# Designing a minibinder against a bacterial biotin ligase

The target is biotin--[acetyl-CoA-carboxylase] ligase from Bacillota, or possibly one domain of it.

Target sequence: MFTIYAFDEVSSTNDVLKQQYHIYQDHSVILAHKQTKGRGRFDRVWESQEDLTFSILLKNNYPNELIAPLSVVFALKQYGIQTSVKWPNDILIHGKKLCGILIESIYEGNEKVATVIGIGINLSKKDNLLTKADYVSLPKEELLQKILIQYDQLMMAKSSFLLSSISQYSYLSGRSILLDGIIWKVDGIEEHGYLRVHHQDTIRLLKSEEITLEAIYEKE

Starting binder, 66 residues: MIEVIIRQDDNYITFVLRKQMPGPPVILLPIVYHEPGDDIERLIEEGLREALEAHREVLEEVARRQ

The two are predicted to dock like this:
Amino acid sequence: MFTIYAFDEVSSTNDVLKQQYHIYQDHSVILAHKQTKGRGRFDRVWESQEDLTFSILLKNNYPNELIAPLSVVFALKQYGIQTSVKWPNDILIHGKKLCGILIESIYEGNEKVATVIGIGINLSKKDNLLTKADYVSLPKEELLQKILIQYDQLMMAKSSFLLSSISQYSYLSGRSILLDGIIWKVDGIEEHGYLRVHHQDTIRLLKSEEITLEAIYEKE
Amino acid sequence: MIEVIIRQDDNYITFVLRKQMPGPPVILLPIVYHEPGDDIERLIEEGLREALEAHREVLEEVARRQ
């Protein structure tokens, strides 16, 4: 059961839950109509003001790196909207950024006690983003509910279903990337949300926390 | 007054509960899963009763945090 707390304005939906996770129960959702200090990966600014922005608090462990993007992809598919997952944290429509995902862990000492999953979806045209972006024109509340229903179902799914599903929607799979001066071929997204790449006989598993991709090349 | 929207899909029933109140709205989204052959009317009746109780409990908890 999700409990949604709808605010007109907060600094960041992730920060509300990270600072107050003792107060909120498991499966709490912070929905905000405006974020004054919205965040992306590496503390980058989320420059969206009229979009669907929410965070989910989970006090148990799930493969959220697979579930979170799939929850959005599957919810949008119900509207006939086809999207792809650009590892590690973007959902694309027509090759342009539609959605950003930010997963943050909460620790007490060395023990992980919760996860916060922030999701932001563009619902209106943006003129001033640093990257190419796109949008979908959908009702916020209905879209939120569809995403949460998909999230709940995916939390019960087998790992094999999650892996096969994310592979179907993976934007980078079959492309090459530039990393550390080497061109790597992308195999796909693996368990724990790692990106599997290879160069000749060398295989690497890339972790989203440690890597910024230098370039992405088209499929041959 | 509590607004309740009940939706039935192939394998689940959802209850959207919203109360009009001063301050930020609190919305519950309980999900009840079902199988072919289940008594859907019974699941709706039980699910709704449990959802209304959970909603009251959440509102009492929110009030205590003030």
């Amino acid at each position: 059961m999700f409990t949604i707390y709808a605010f007109d304005e907060v600094s960041s939906t992730n920060d509300v839950l990270k600072q107050q996770y003792h107060i909120y129960q498991d499966h709490s959702v912070i929905l905000a109509h405006k974020q004054t200090k919205g965040r992306g990966r590496f503390d980058r600014v989320w420059e969206s003001q009229e979009d669907l922005t929410f965070s989910i608090l989970l006090k148990n462990n799930y493969p959220n790196e697979l579930i979170a993007p799939l929850s959005v992809v599957f919810a949008l598919k119900q509207y006939g909207i086809q999207t792809s997952v650009k590892w590690p944290n973007d959902i694309l429509i027509h090759g342009k950024k539609l959605c950003g995902i930010l997963i943050e862990s909460i620790y007490e000492g060395n023990e992980k006690v919760a996860t916060v999953i922030g999701i932001g979806i563009n619902l209106s045209k943006k003129d001033n983003l640093l990257t190419k972006a796109d949008y979908v024109s959908l009702p916020k509340e209905e879209l939120l509910q569809k995403i949460l229903i998909q999230y709940d179902q995916l939390m019960m799914a087998k790992s094999s279903f999650l892996l096969s599903s994310i592979s179907q929607y993976s934007y980078l799979s079959g492309r090459s990337i530039l990393l550390d001066g080497i061109i790597w071929k992308v195999d796909g997204i693996e368990e724990h949300g790692y990106l599997r790449v290879h160069h000749q006989d060398t295989i690497r598993l890339l972790k989203s926390e440690e890597i910024t991709l230098e370039a992405i090349y088209e499929k041959e | 007054m509590i607004e309740v929207i009940i939706r039935q899909d192939d394998n689940y029933i959802t209850f959207v509960l919203r109360k009009q109140m001063p301050g930020p709205p609190v919305i519950l989204l309980p999900i009840v899963y079902h199988e072919p052959g289940d008594d859907i009317e019974r699941l709706i009746e039980e699910g709704l009763r449990e959802a209304l109780e959970a909603h009251r409990e959440v509102l009492e908890e929110v009030a205590r945090r003030q």

The site combines the target's N-terminal segment, Met1 to Phe7, which is mostly β-strand, with a helical face running from Glu141 to Met156 and a loop around Ile23. The binder's third strand pairs with the target strand, its sheet covers the helical face, and its helix reaches the loop.

All structures and binding changes here are computed predictions, unconfirmed by measurement. Each candidate mutates the current lead, initially the starting binder.

## 1. Leu29→Ile

Leu29, on the binder's third strand, forms a backbone hydrogen bond with target Phe2 and rests against target Gln145 and Leu148. Predicted binding by the Leu29→Ile variant trails far behind that of the current lead.

No reliable bound arrangement emerges. Since the two residues are isomers, shape probably matters: branching nearer the backbone may spoil the fit.

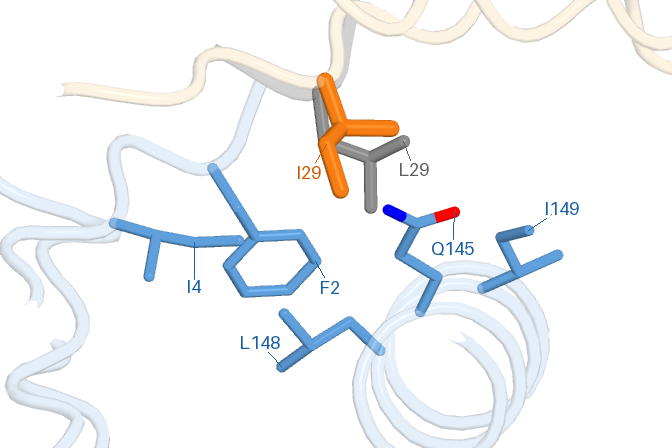
Leu29→Ile overlaid on the lead's pose, with the old side chain gray, the new one orange, and target Phe2, Ile4, Gln145, Leu148 and Ile149 blue. Only one of the repeated predictions is pictured each time, with dashes for its possible hydrogen bonds; the text follows the consensus of the predictions, so the two can differ.

## 2. Ile27→Asn

On the same strand, Ile27 meets target Ile4 through both backbone hydrogen bonding and packing. If Ile27→Asn is introduced, the predicted verdict for binding is severe impairment.

The binder cannot be placed with confidence. Burying a polar amide against a hydrocarbon side chain likely costs hydration without offering a replacement partner.

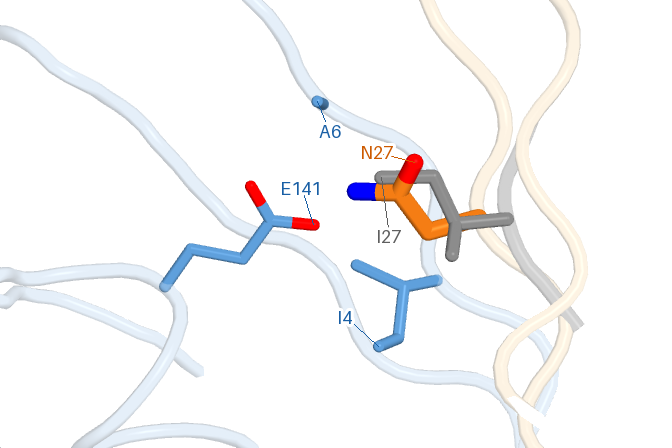
Ile27→Asn overlaid on the lead's pose, with target Ile4, Ala6 and Glu141.

## 3. Thr14→Ser

Thr14, on the binder's second strand, leans against target Ile149. The Thr14→Ser variant is predicted to bind the target much worse.

Its position on the target becomes uncertain. Serine keeps the hydroxyl but lacks the methyl group, which may both cover Ile149 and help the binder hold its strand shape.

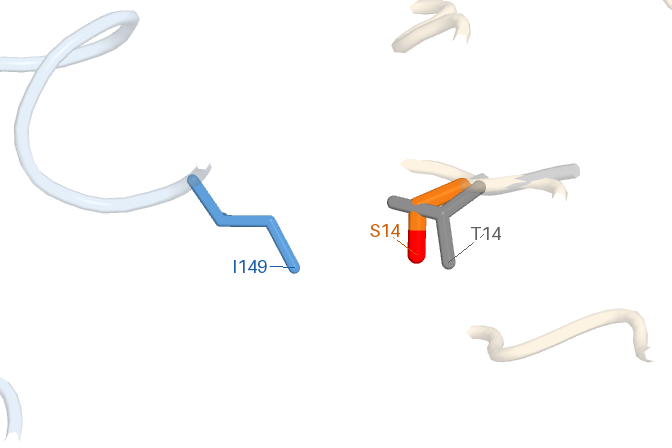
Thr14→Ser overlaid on the lead's pose, with target Ile149.

## 4. Arg65→Val

Near the end of the binder's helix, Arg65 lies against target Ile23 and hydrogen-bonds to its backbone. Note that Arg65→Val is expected to weaken the complex.

Valine makes no lasting contact with the target. It is probably too short to reach the loop, and its side chain cannot donate a hydrogen bond.

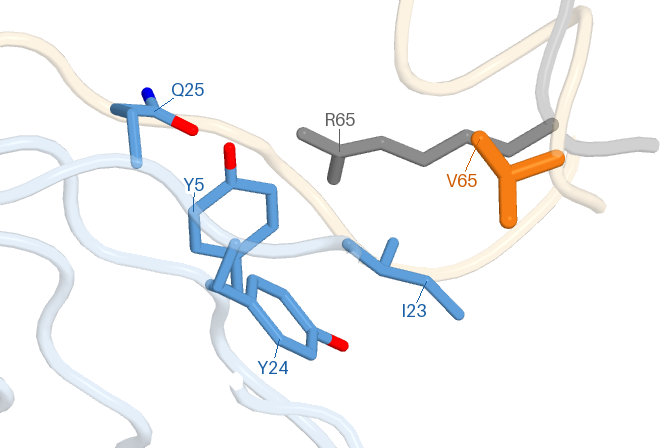
Arg65→Val with target Tyr5, Ile23, Tyr24 and Gln25.

## 5. Arg65→Tyr

An aromatic ring now replaces the arginine that holds target Ile23. Under Arg65→Tyr, the modelled affinity moves sharply downward.

There is no dependable model of this complex, so contacts cannot explain the drop. Bulk and a hydrogen-bond donor apparently do not suffice here.

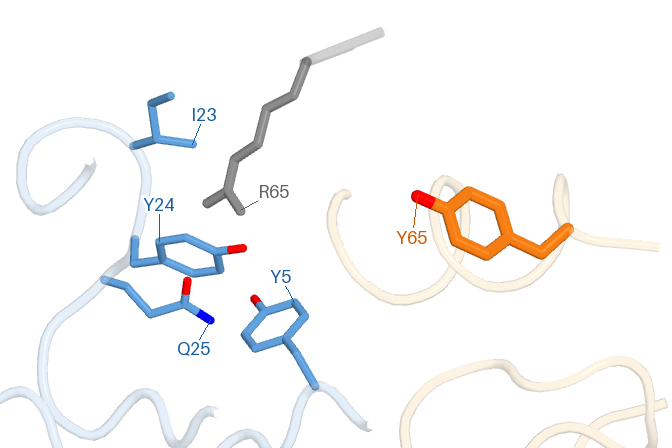
Arg65→Tyr overlaid on the lead's pose, with target Tyr5, Ile23, Tyr24 and Gln25.

## 6. Ile31→Val

Ile31, on the binder's third strand, sits against Ile149 and Asp152 of the target helix. Computed binding by the Ile31→Val variant falls far below that of the current lead.

No convincing docking is found. Valine suits strands well but is one carbon smaller, suggesting that isoleucine's extra reach matters.

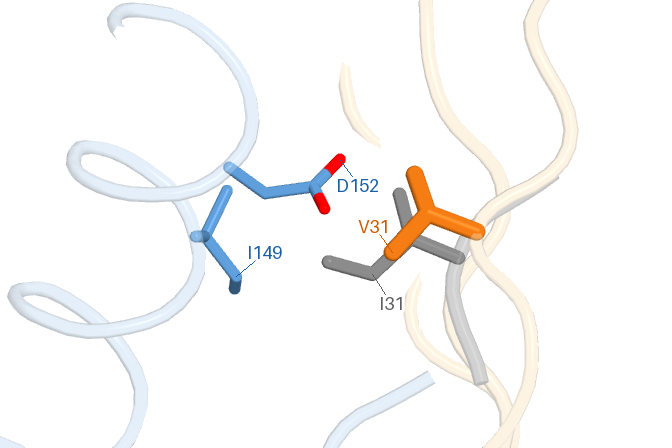
Ile31→Val overlaid on the lead's pose, with target Ile149 and Asp152.

## 7. Ala54→Gly

Ala54, in the binder's helix, touches target Met1. If Ala54→Gly is introduced, the prediction is a large loss of binding.

The bound geometry is left unresolved. Glycine removes the methyl group that meets Met1 and also tends to destabilize helices; either effect could contribute.

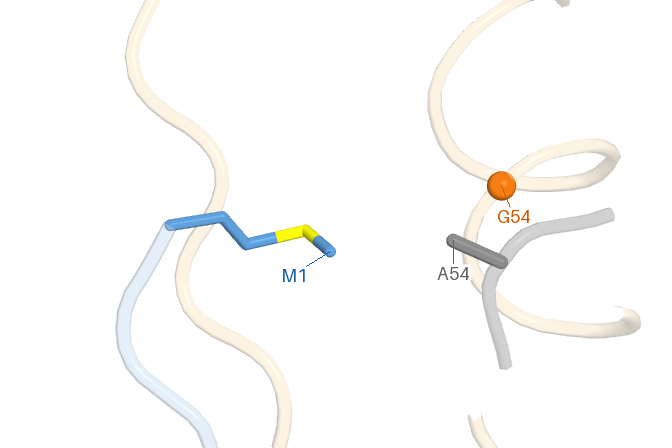
Ala54→Gly with target Met1.

## 8. Val16→Asp

Val16, on the binder's second strand, only grazes target Gln145. The Val16→Asp variant is predicted to bind far more weakly.

No trustworthy placement results. Aspartate is a poor strand former and is costly to shield from water, so it may disturb the sheet or the interface above it. Light contact does not make a position free to change.

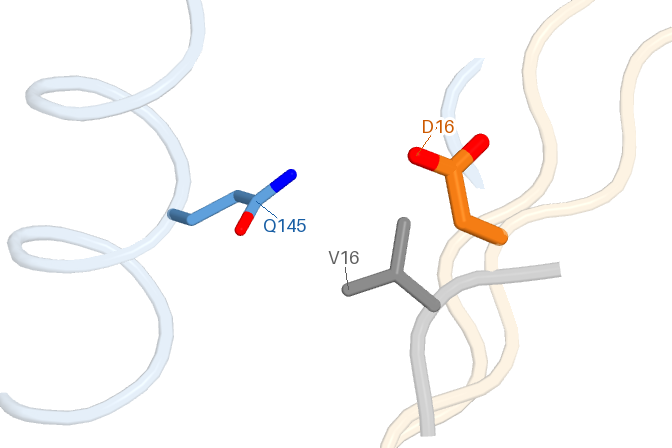
Val16→Asp with target Gln145.

## 9. Pro30→Phe

Pro30 lies within the binder's pairing strand and contacts target Met1. Pro30→Phe is expected to strengthen the complex, and this candidate becomes the current lead.

Phe30 still contacts Met1, while neighboring binder Leu29 gains packing against target Phe2. Proline restricts the backbone and lacks an amide hydrogen, so the benefit may come from a more regular strand rather than from the aromatic ring.

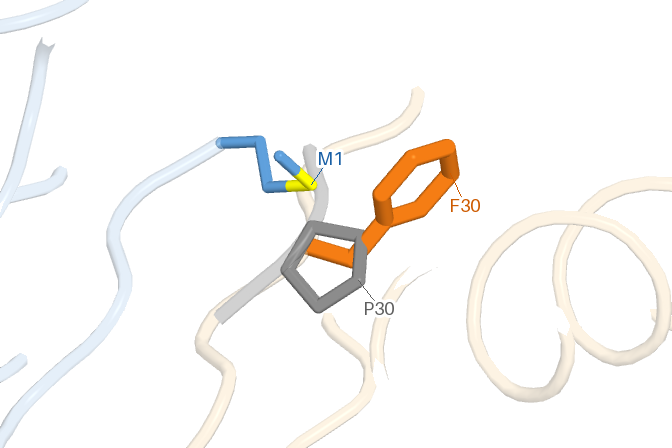
Pro30→Phe with target Met1.

## 10. Val58→Tyr

Val58, in the binder's helix, rests on target Thr3. Under Val58→Tyr, predicted affinity drops steeply from that of the current lead.

The tyrosine lies against target Tyr5 instead. Its ring may be too large for the space over Thr3, and an aromatic contact need not repay a poorer fit.

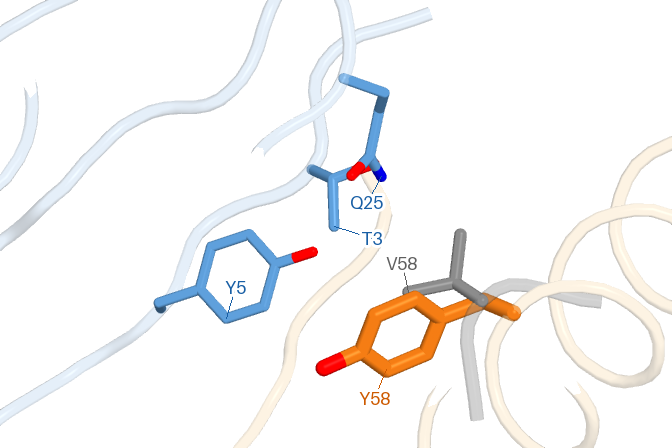
Val58→Tyr with target Thr3, Tyr5 and Gln25.

## 11. Pro25→Leu

Pro25 begins the binder's third strand, touching target Ala6 and sharing a backbone hydrogen bond with it. Predicted binding by the Pro25→Leu variant far surpasses that of the current lead, so Leu25 is carried forward alongside Phe30.

Leucine keeps both interactions with Ala6. Elsewhere, binder Val16 settles against target Gln145, and target Tyr5 exchanges its contact with binder Val26 for contacts with binder Pro24 and Val58. Relieving proline's constraint plausibly lets the whole interface seat better.

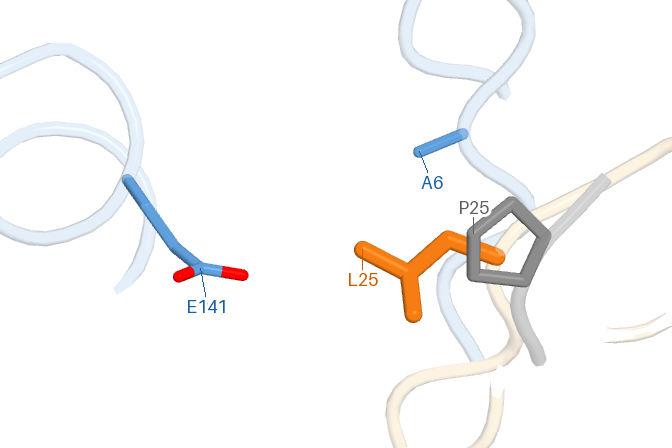
Pro25→Leu with target Ala6 and Glu141.

## 12. Arg65→Trp

In the current lead, Arg65 still touches target Ile23 and bonds to its backbone. If Arg65→Trp is introduced, the computed verdict is essentially no change, and arginine stays.

Tryptophan loses the hydrogen bond but spreads across target Tyr5, Ile23 and Tyr24, which may compensate. Tyrosine fares much worse at this position, though on an earlier lead, so the two rings are not directly comparable.

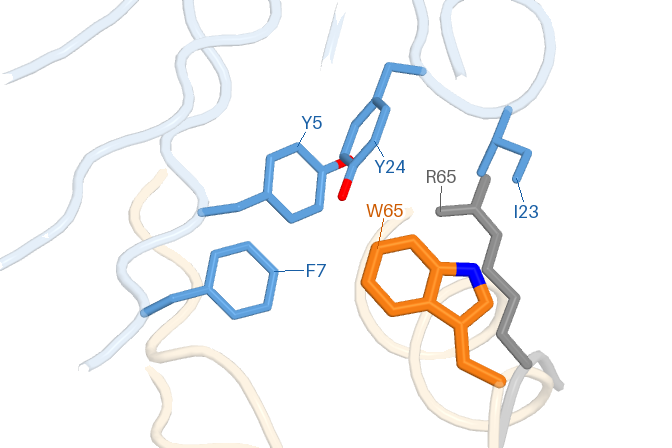
Arg65→Trp with target Tyr5, Phe7, Ile23 and Tyr24.

## 13. Phe30→Glu

Binder Phe30 lies against target Met1. The Phe30→Glu variant is predicted to bind about as well as the current lead, which is retained.

Glutamate also contacts Met1, perhaps through its methylene groups while the charge stays in water. The aromatic ring appears dispensable.

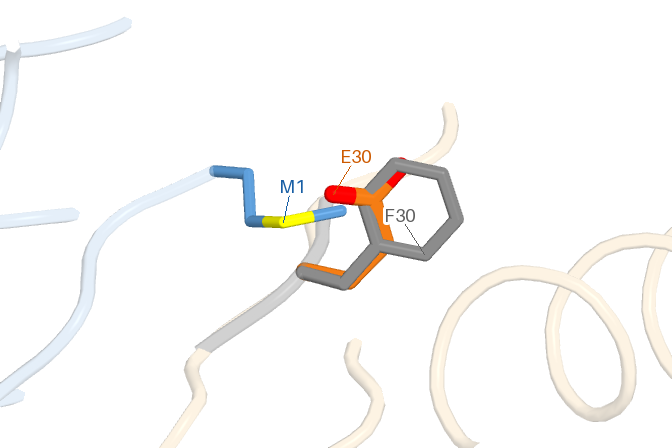
Phe30→Glu with target Met1.

## 14. Arg18→Lys

Arg18, on the binder's second strand, forms a salt bridge with target Glu141. Note that Arg18→Lys is expected to leave the strength of the complex about unchanged; the lead keeps arginine.

Lysine preserves the bridge, suggesting that either positive residue serves. Packing of binder Val16 on target Gln145 and of binder Leu25 on target Ala6 is lost without evident cost.

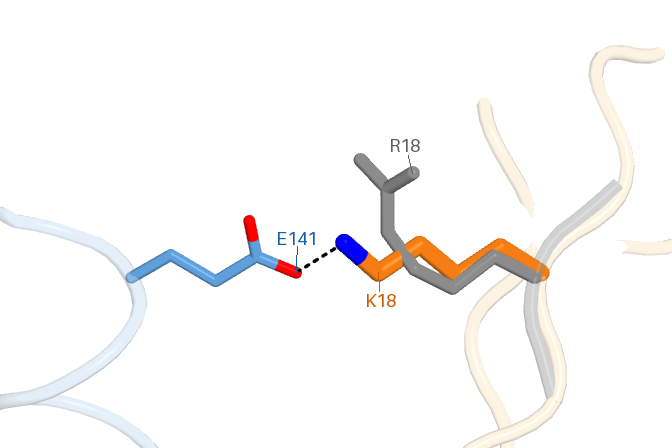
Arg18→Lys with target Glu141.

## 15. Asp10→Pro

Asp10 occupies a binder loop and has no persistent target contact. Under Asp10→Pro, the modelled affinity hardly moves, and the mutation is not adopted.

Proline likewise stays clear of the target. This loop can presumably accommodate its rigidity more easily than the pairing strand can.

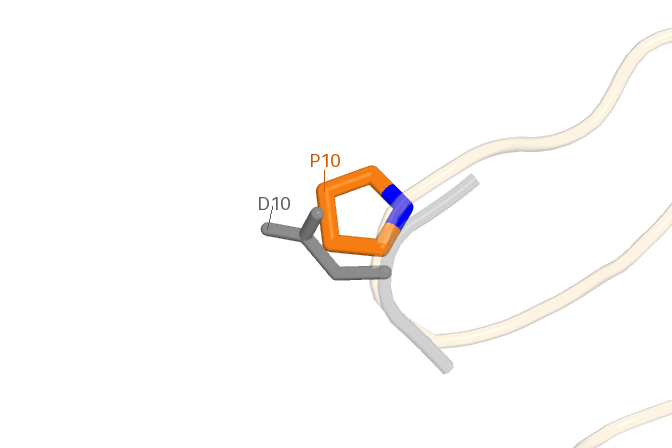
Asp10→Pro, with no target residue close enough to draw.

## 16. Phe30→Leu

An aliphatic side chain replaces the binder ring that touches target Met1. Predicted binding by the Phe30→Leu variant resembles that of the current lead, so Phe30 remains.

Leucine maintains the Met1 contact. With phenylalanine, glutamate and leucine performing alike, removing proline is the likeliest source of the earlier gain here.

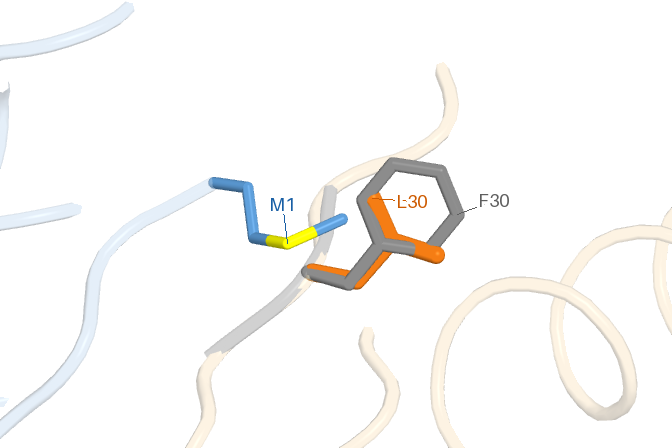
Phe30→Leu with target Met1.

## What this target wants from a binder

The best design is candidate 11, which carries Pro25→Leu and Pro30→Phe and is predicted to bind far better than the start.

Final sequence: MIEVIIRQDDNYITFVLRKQMPGPLVILLFIVYHEPGDDIERLIEEGLREALEAHREVLEEVARRQ

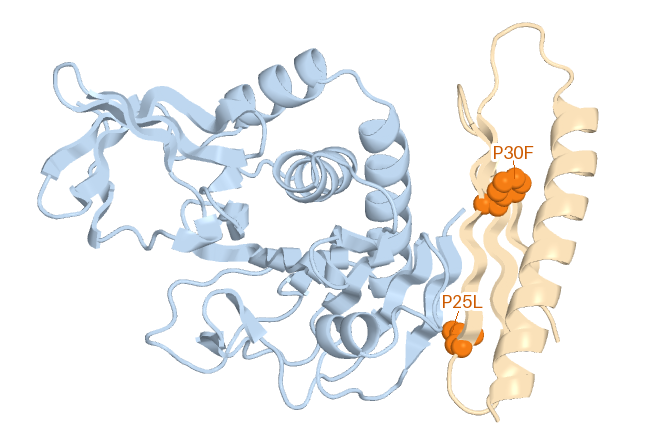
The final complex, with the target pale blue, the binder pale orange and side chains that differ from the start as orange spheres.

Above all, the predictions favor a proline-free pairing strand, with binder positions 25, 27 and 29 bonding to the backbones of target Ala6, Ile4 and Phe2. Leucine, isoleucine and leucine, respectively, suit these positions, while position 30 accepts varied side chains.

Against the target helix, they favor closely fitted binder residues: Thr14 and Ile31 on target Ile149, and Val16 on target Gln145. Either arginine or lysine at binder position 18 pairs with target Glu141. Binder Tyr12 and Tyr33 also cover this helix, the latter hydrogen-bonding to target Asp152, but neither is varied. Binder Arg7 ends up near target Lys146, a possible repulsion that is also untested.

In the binder's helix, they favor compact Ala54 and Val58 over the target's N-terminal segment, and arginine or tryptophan at 65 to reach the target loop.

The predictions disfavor asparagine at 27 or aspartate at 16, trimming at 14, 31 or 54, isoleucine at 29, tyrosine at 58, and valine or tyrosine at 65. Even seemingly conservative mutations can be costly on this surface.